# Substitution by substitution: a nanobody against a four helix bundle protein

The target is a bacterial four helix bundle protein, possibly one domain of a longer chain.

Target sequence: MPVYKNFEDLPVWKISKDLAVEIYQVTKGEKFRKDYALVDQIRRAAISVSSNIAEGFERGSKKEFIQFLYIAKGSLGEVRSQLQVCFELGYINKEKLNTLLSQAYDLSNQLGAFISSIKKRIKI

Starting nanobody: QVQLQESGGGLVQPGGSLRLSCAASGDISKFEIMGWYRQSPGKQRELVATIVNGGGAGHVYSVKGRFTISRENAKNAWYLQMNSLKPEDTGVYYCHALSDGSGDSWGQGTQVTVSS

This is the structural model for those sequences.
């Protein structure tokens, strides 16, 4: 059982919220101005990562938490895919892409380990 | 109860480097989460970097590429390598650990000052 009292105390939530804020800041850039559909999709996917972590935590059962953590991981995959598209369209440079992808890959690995830890406790 | 002690803080010029160390009284191979937080004057304590056991390191965007968290299980310690330091990195840095049996543990903090 996690000993955290609030989802805000979870590092995976903190990093996911940080990533979502950065996606909003990046997509305010001039090169994104006319691509409303891509901006909307990547922002929703980014928010969904942190939102699903928070919702899973609040549901109170470990099985539901795992389900929502997997949904969060899936939304993170959407963000990673959409960042590649942003780069190929010239909306972000390679340095920005690499920084955001590295953060997203690290978060994905941490979510996977967190899920595995919770699964281990349920089977015991 | 796990006890944590930070070291390596100090005064440094912008662009400089520091390496923070966190020494633990227990076996860190059993910790679920290890991390570094910082608190700037007048602000809340914020996450800087974390290791999730089995899942590796994670860093907040503002330090990604400049700071690196790492651990050394044999020494029961983890570290924060801070490169390309900026004035906004100034604050008290705390190490943090979560173990399944003991709950949260925090160090007492080490001051990092990046002076222009």
């Amino acid at each position: 059982m996690p000993v955290y009292k609030n989802f805000e105390d979870l590092p995976v939530w903190k990093i996911s919220k940080d990533l979502a804020v950065e996606i909003y800041q990046v997509t305010k850039g001039e090169k994104f101005r006319k691509d409303y559909a891509l901006v909307d999709q990547i922002r929703r996917a980014a928010i969904s990562v942190s939102s699903n972590i928070a919702e899973g935590f609040e549901r109170g059962s470990k099985k539901e938490f795992i389900q929502f953590l997997y949904i969060a991981k899936g939304s993170l995959g959407e963000v990673r895919s959409q960042l590649q598209v942003c780069f190929e369209l010239g909306y972000i440079n390679k340095e920005k892409l690499n920084t955001l992808l590295s953060q997203a890959y690290d978060l994905s690995n941490q979510l996977g380990a967190f899920i595995s830890s919770i699964k281990k406790r349920i089977k015991i | 109860q796990v006890q944590l002690q930070e070291s390596g803080g100090g005064l440094v010029q912008p662009g400089g480097s520091l390496r923070l160390s966190c020494a633990a009284s227990g076996d860190i191979s059993k910790f679920e989460i290890m991390g570094w937080y910082r608190q700037s004057p007048g602000k809340q304590r914020e996450l800087v970097a974390t290791i999730v056991n089995g899942g590796g390191a994670g860093h907040v965007y503002s330090v990604k590429g400049r700071f690196t968290i790492s651990r050394e299980n044999a020494k029961n310690a983890w570290y924060l390598q801070m490169n390309s330091l900026k004035p906004e990195d100034t604050g008290v840095y705390y190490c943090h650990a979560l173990s399944d049996g003991s709950g949260d543990s925090w160090g007492q903090g080490t001051q990092v000052t990046v002076s222009s």

Numbering is sequential along each chain, not an antibody scheme. The site spans the target's N-terminal loop, M1 to Y4, and helical surfaces including P11 to E22 and K96 to R121. All structures and binding effects here are predicted by computer; none is measured.

At the start, the nanobody's CDR2 lies against target Q110, CDR1 and CDR3 reach target Y4 and R121, and framework residues L47, Y61 and K64 rest on the helices. Each variant is built on the best design so far, the template, and compared with it.

## T to L at position 50, G to H at position 55

This variant underperforms the starting template in silico. In CDR2, T50 touches target P11 and shares a backbone hydrogen bond with target Q110, while G55 skims the helix. Larger side chains may crowd this surface, but the variant has no reliable pose to show it.

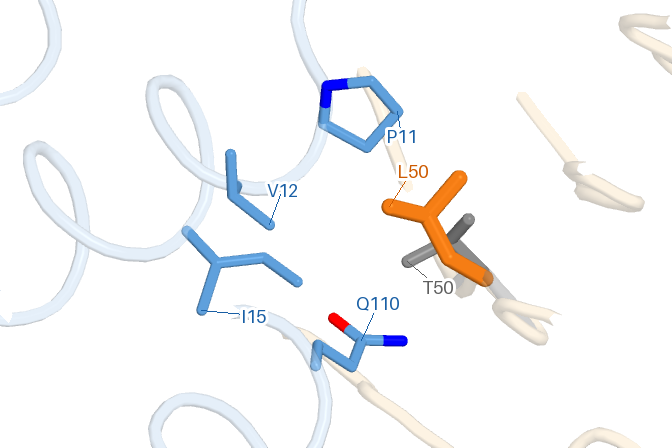
T to L at position 50, overlaid on the template's pose, with the old side chain gray, the new orange, and target P11, I15 and Q110 blue. Dashes in these pictures mark polar contacts in a single prediction; some don't hold up in repeat predictions, and the text doesn't count them.

## V to M at position 52, G to E at position 101

The pair underperforms in silico. The template's V52, in CDR2, rests against target Q110, and G101, in CDR3, has no lasting contact. The variant cannot be placed confidently, leaving the loss unexplained.

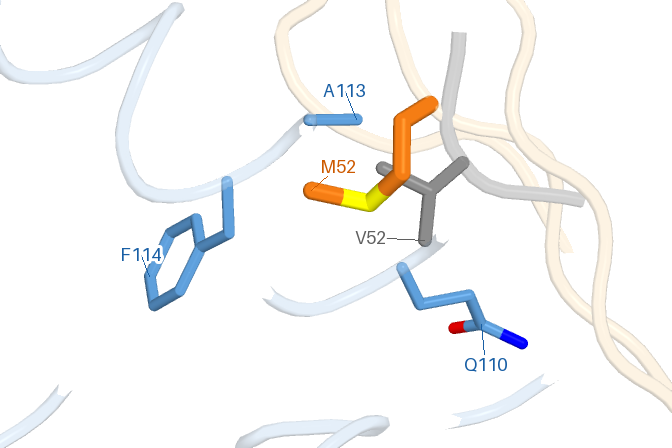
V to M at position 52, beside target Q110, A113 and F114.

## G to Q at position 56, G to A at position 58, D to W at position 100

Together, these substitutions outperform the template in silico and are carried forward. In CDR2, Q56 keeps glycine's backbone hydrogen bond to target Q110 and adds packing on N109, while A58 settles against target D106 and Q110. In CDR3, W100 trades aspartate's salt bridge with target R121 for packing against P2, F114 and R121 and a hydrogen bond to S117. Tryptophan's broad ring and NH donor plausibly suit this partly nonpolar patch, though the credit cannot be divided.

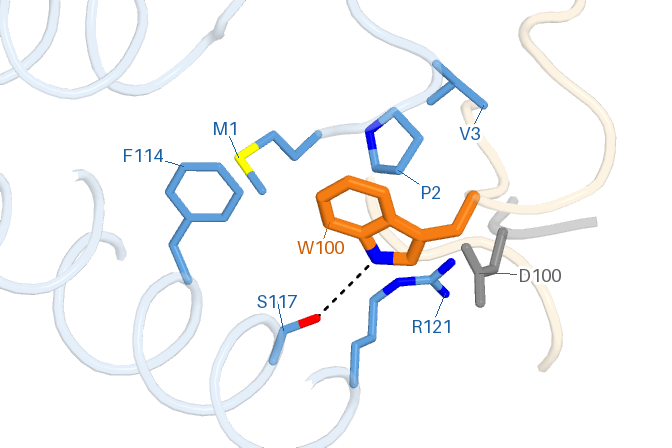
D to W at position 100, among target P2, F114, S117 and R121.

## H to N at position 59

Asparagine here underperforms by a wide margin in silico. H59, in CDR2, only grazes target I15, Q103 and D106, yet its replacement leaves no dependable pose. Such light contacts do not explain the loss; histidine may help shape the loop.

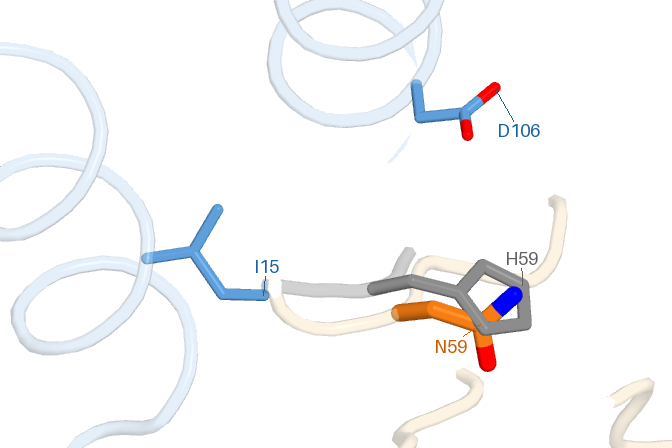
H to N at position 59, near target I15 and D106.

## I to L at position 33, W to F at position 100

In silico, this variant greatly underperforms, and its placement is uncertain. The template's I33, in CDR1, lies against target Y4 and P11, and leucine branches differently. F100 has a smaller ring than tryptophan and no donor for target S117. Either change could be responsible.

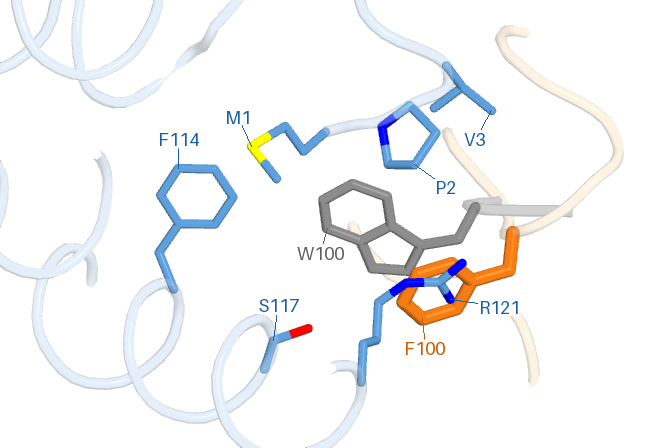
W to F at position 100, overlaid on the template's pose near target F114, S117 and R121.

## Q to S at position 56

Serine underperforms glutamine in silico. It retains the packing on target N109 and the backbone bond to Q110, but binder T50 loses a hydrogen bond to target Q110, and binder Y61 loses contact with target L100. The longer glutamine may therefore help seat the wider interface.

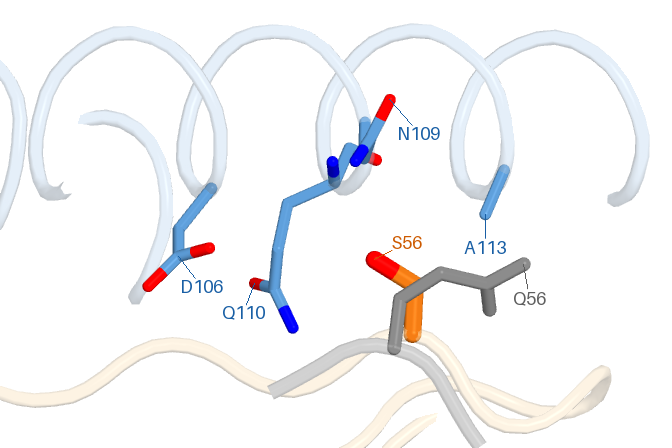
Q to S at position 56, beside target N109, Q110 and A113.

## T to W at position 50, G to W at position 103

The two tryptophans underperform heavily in silico, with no trustworthy pose. The template's T50 fits against target P11 and hydrogen bonds to Q110, where a bulky ring probably lacks room. G103, in CDR3, only brushes target V3, but its flexibility may matter.

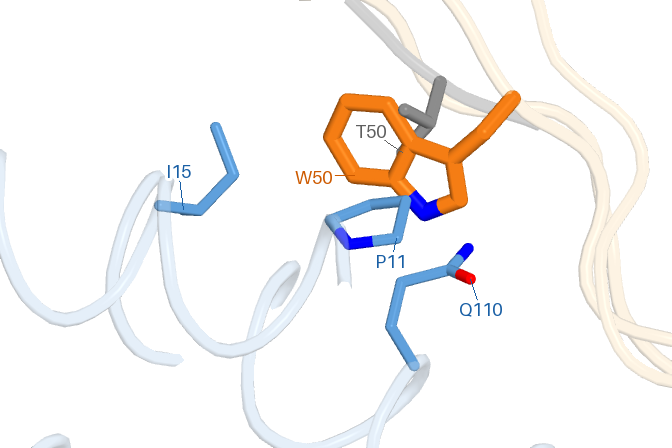
T to W at position 50, near target P11, I15 and Q110.

## L to A at position 98

Alanine outperforms leucine in silico and joins the template. This CDR3 position shifts its packing from target Y4 to V3, and binder I33 also leaves Y4. A smaller side chain may let CDR3 settle more comfortably against the target's N-terminal loop, even at the cost of contacts.

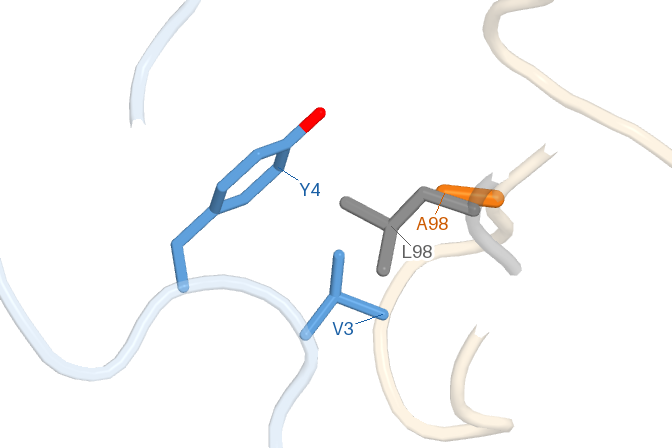
L to A at position 98, beside target V3 and Y4.

## Q to G at position 56, A to L at position 98, W to E at position 100

This combination strongly underperforms in silico and cannot be positioned reliably. It removes the side chain touching target N109 and restores the less favored leucine. E100 could in principle pair with target R121, but has no ring to cover F114.

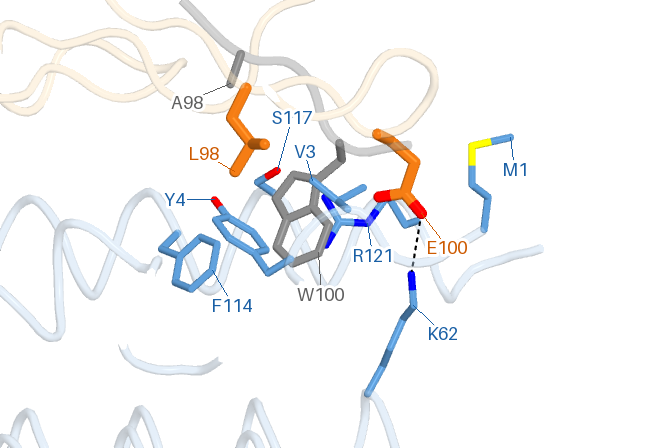
W to E at position 100 and A to L at position 98, near target V3, F114 and R121.

## A to W at position 98, W to D at position 100

Relocating the tryptophan underperforms severely in silico. In the template, A98 touches target V3 and W100 covers target F114 and R121. No clear pose emerges, but the swap plausibly crowds the first patch and uncovers the second.

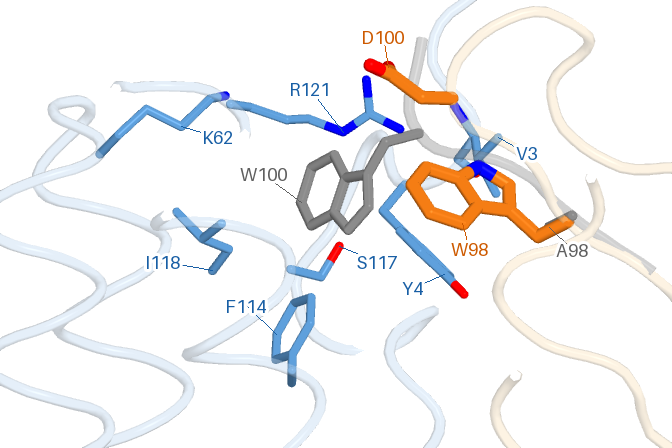
W to D at position 100 and A to W at position 98, overlaid on the template's pose near target V3 and F114.

## Q to G at position 56, A to W at position 98, W to D at position 100

The variant underperforms by a large margin in silico, again without a reliable pose. Glycine gives up the side chain that meets target N109, and its flexibility does not rescue the CDR3 swap.

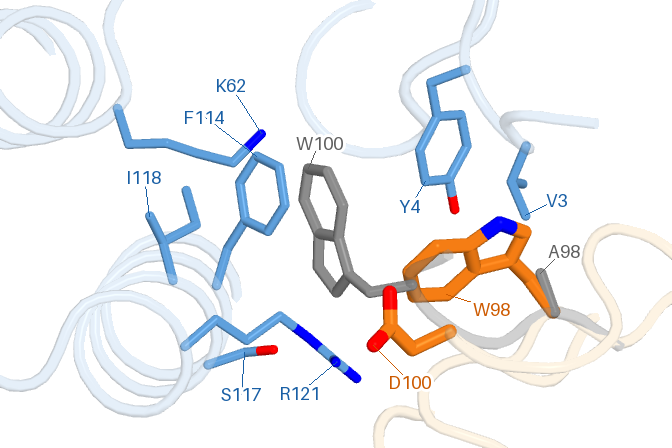
W to D at position 100 and A to W at position 98, overlaid on the template's pose near target Y4 and R121.

## I to D at position 51, A to M at position 98

These substitutions greatly underperform in silico, leaving the pose unresolved. I51, in CDR2, hardly reaches target Q110, so a charge there may instead disturb the nanobody's own packing. Methionine may also be too long beside target V3.

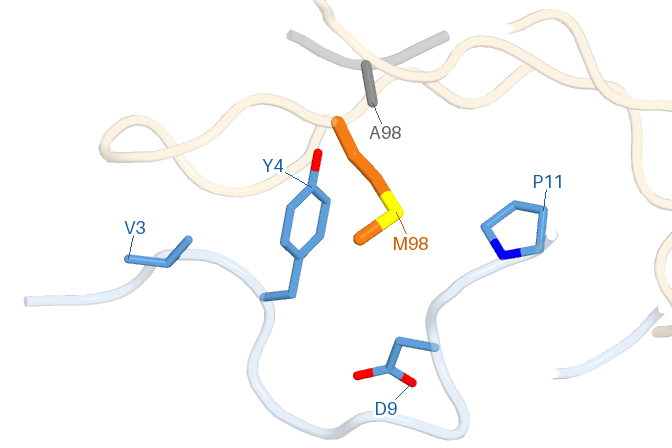
A to M at position 98, near target V3, Y4 and P11.

## T to A at position 50, W to Y at position 100

In silico, the pair underperforms sharply and yields no convincing pose. Alanine lacks threonine's hydroxyl for bonding to target Q110. Tyrosine, though aromatic, may not span target F114, S117 and R121 as tryptophan does.

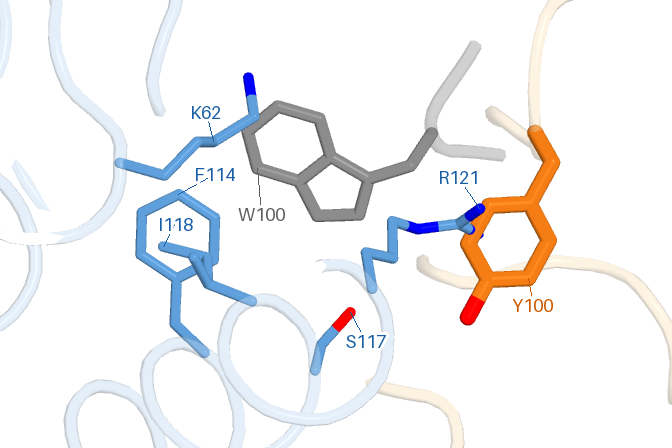
W to Y at position 100, overlaid on the template's pose near target F114, S117 and R121.

## E to D at position 32, G to E at position 101

This variant outperforms in silico and becomes the template. In CDR1, the shorter D32 gives up a hydrogen bond to target S117 and a salt bridge to R121. E101 now lies against target R121 and pairs with its charge, where glycine made no steady contact; binder A98 leaves target V3. CDR3 may offer the acid a better approach. E101 also appeared in an earlier, underperforming pair, so its value seems to depend on context.

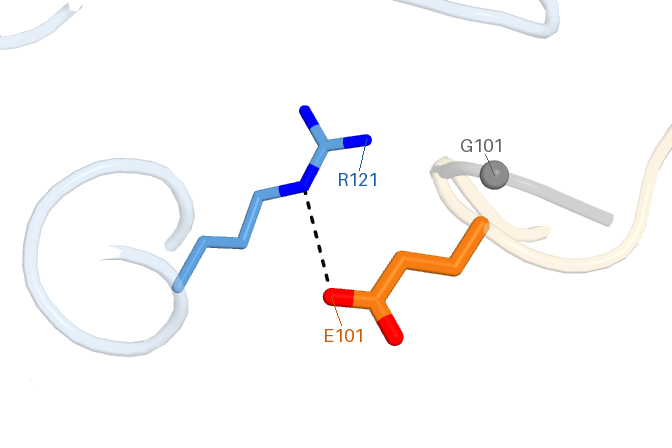
G to E at position 101, beside target R121.

## V to M at position 52, A to K at position 57

The CDR2 pair outperforms in silico, and both substitutions are kept. V52 touched target Q110 and A113; M52 retains only Q110, while binder Q56 gains packing on both. K57, like alanine, only skims target D106 and Q110. The benefit may come from the loop resettling. Methionine's earlier showing, with another partner and template, cautions against crediting it alone.

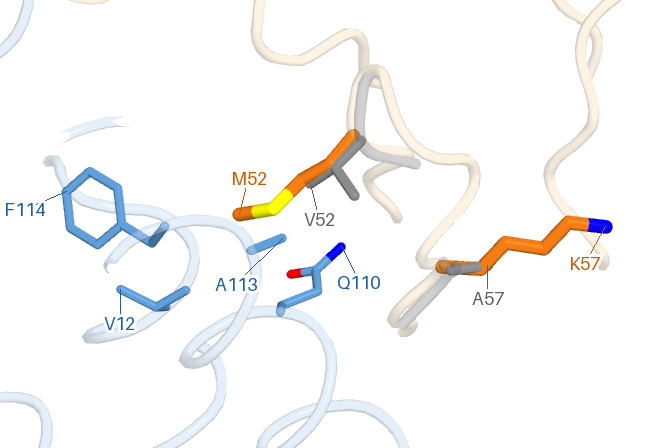
V to M at position 52 and A to K at position 57, near target Q110, A113 and F114.

## M to R at position 52, S to R at position 99, G to D at position 103

This charged trio underperforms badly in silico, with no dependable pose. The template's M52 rests on target Q110, while S99 and G103 in CDR3 graze target V3. The new charges may lack partners on these uncharged patches.

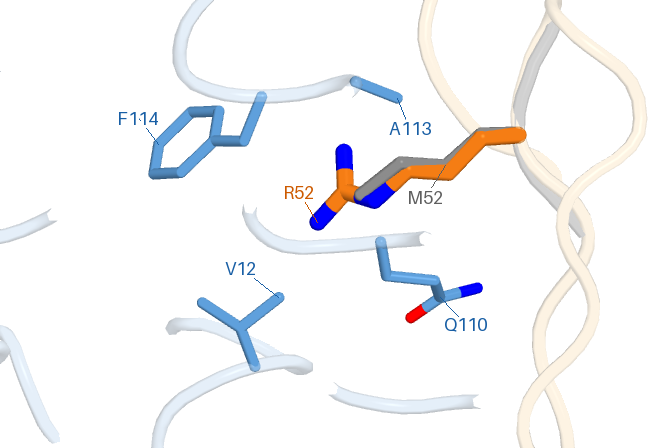
M to R at position 52, overlaid on the template's pose near target Q110, A113 and F114.

## D to E at position 32, Q to G at position 56

Restoring these starting residues greatly underperforms in silico. In the current template D32 does form a salt bridge with target R121, whereas E32 only brushes target S117. G56 keeps its backbone bond but loses packing on target N109, Q110 and A113. Binder M52 gains target A113 and F114, while W100 leaves target V3, Y4 and F114 and meets K62, suggesting that the loops' fits are coupled.

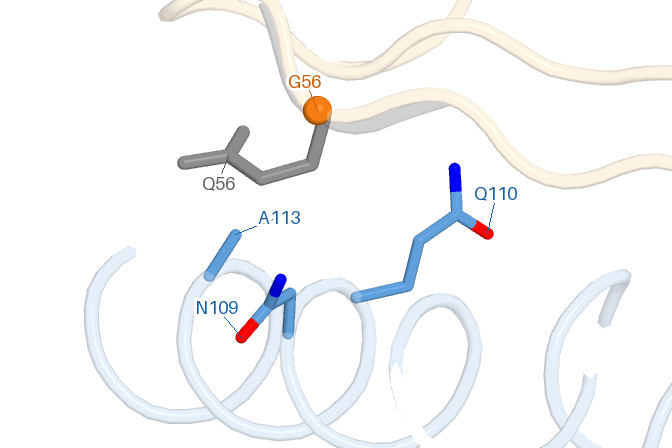
Q to G at position 56, beside target N109, Q110 and A113.

## Q to G at position 56, A to G at position 98

The two glycines underperform in silico. G56 retains only the backbone bond to target Q110, and G98 loses alanine's light touch on target V3 and Y4. Although binder M52 gains target A113, W100 loses its backbone bond to target V3 and E101 its salt bridge to target K62. Added flexibility may loosen both loops.

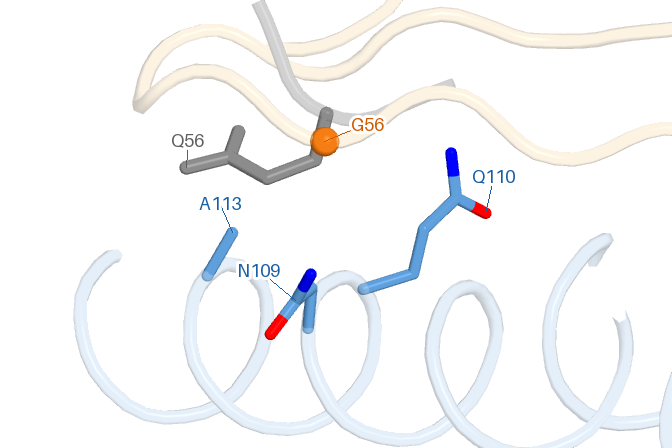
Q to G at position 56, with target N109, Q110 and A113.

## What this target wants from a binder

The best design carries D32, M52, Q56, K57, A58, A98, W100 and E101. It far outperforms the start in silico, with a confidently predicted interface.

Its sequence: QVQLQESGGGLVQPGGSLRLSCAASGDISKFDIMGWYRQSPGKQRELVATIMNGGQKAHVYSVKGRFTISRENAKNAWYLQMNSLKPEDTGVYYCHAASWESGDSWGQGTQVTVSS

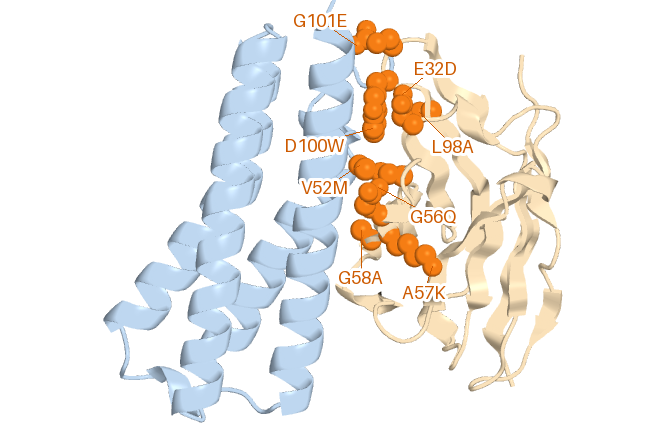
The whole complex, with the target pale blue, the binder pale orange and side chains that differ from the start as orange spheres.

In CDR3, the predictions favor tryptophan at 100, joining the target's N-terminal loop to F114, S117 and R121, with a small alanine at 98. Acidic D32 and E101 complement target R121 and K62. Around target Q110, they favor a small hydroxyl-bearing T50, a flexible nonpolar M52, a long polar Q56 and a compact A58, with histidine retained at 59.

The framework supplies further predicted contacts, although no variant tests them: nonpolar L47 on target P11, K14 and I15, aromatic Y61 bonding to target D18, E22 and K96, and basic K64 pairing with target D106.

The predictions disfavor serine at 56, asparagine at 59 and leucine at 98 individually. Less directly, combined substitutions argue against replacing T50 or W100, glycine at 56 or 98, greater bulk at 98, and charge at 51 or 52.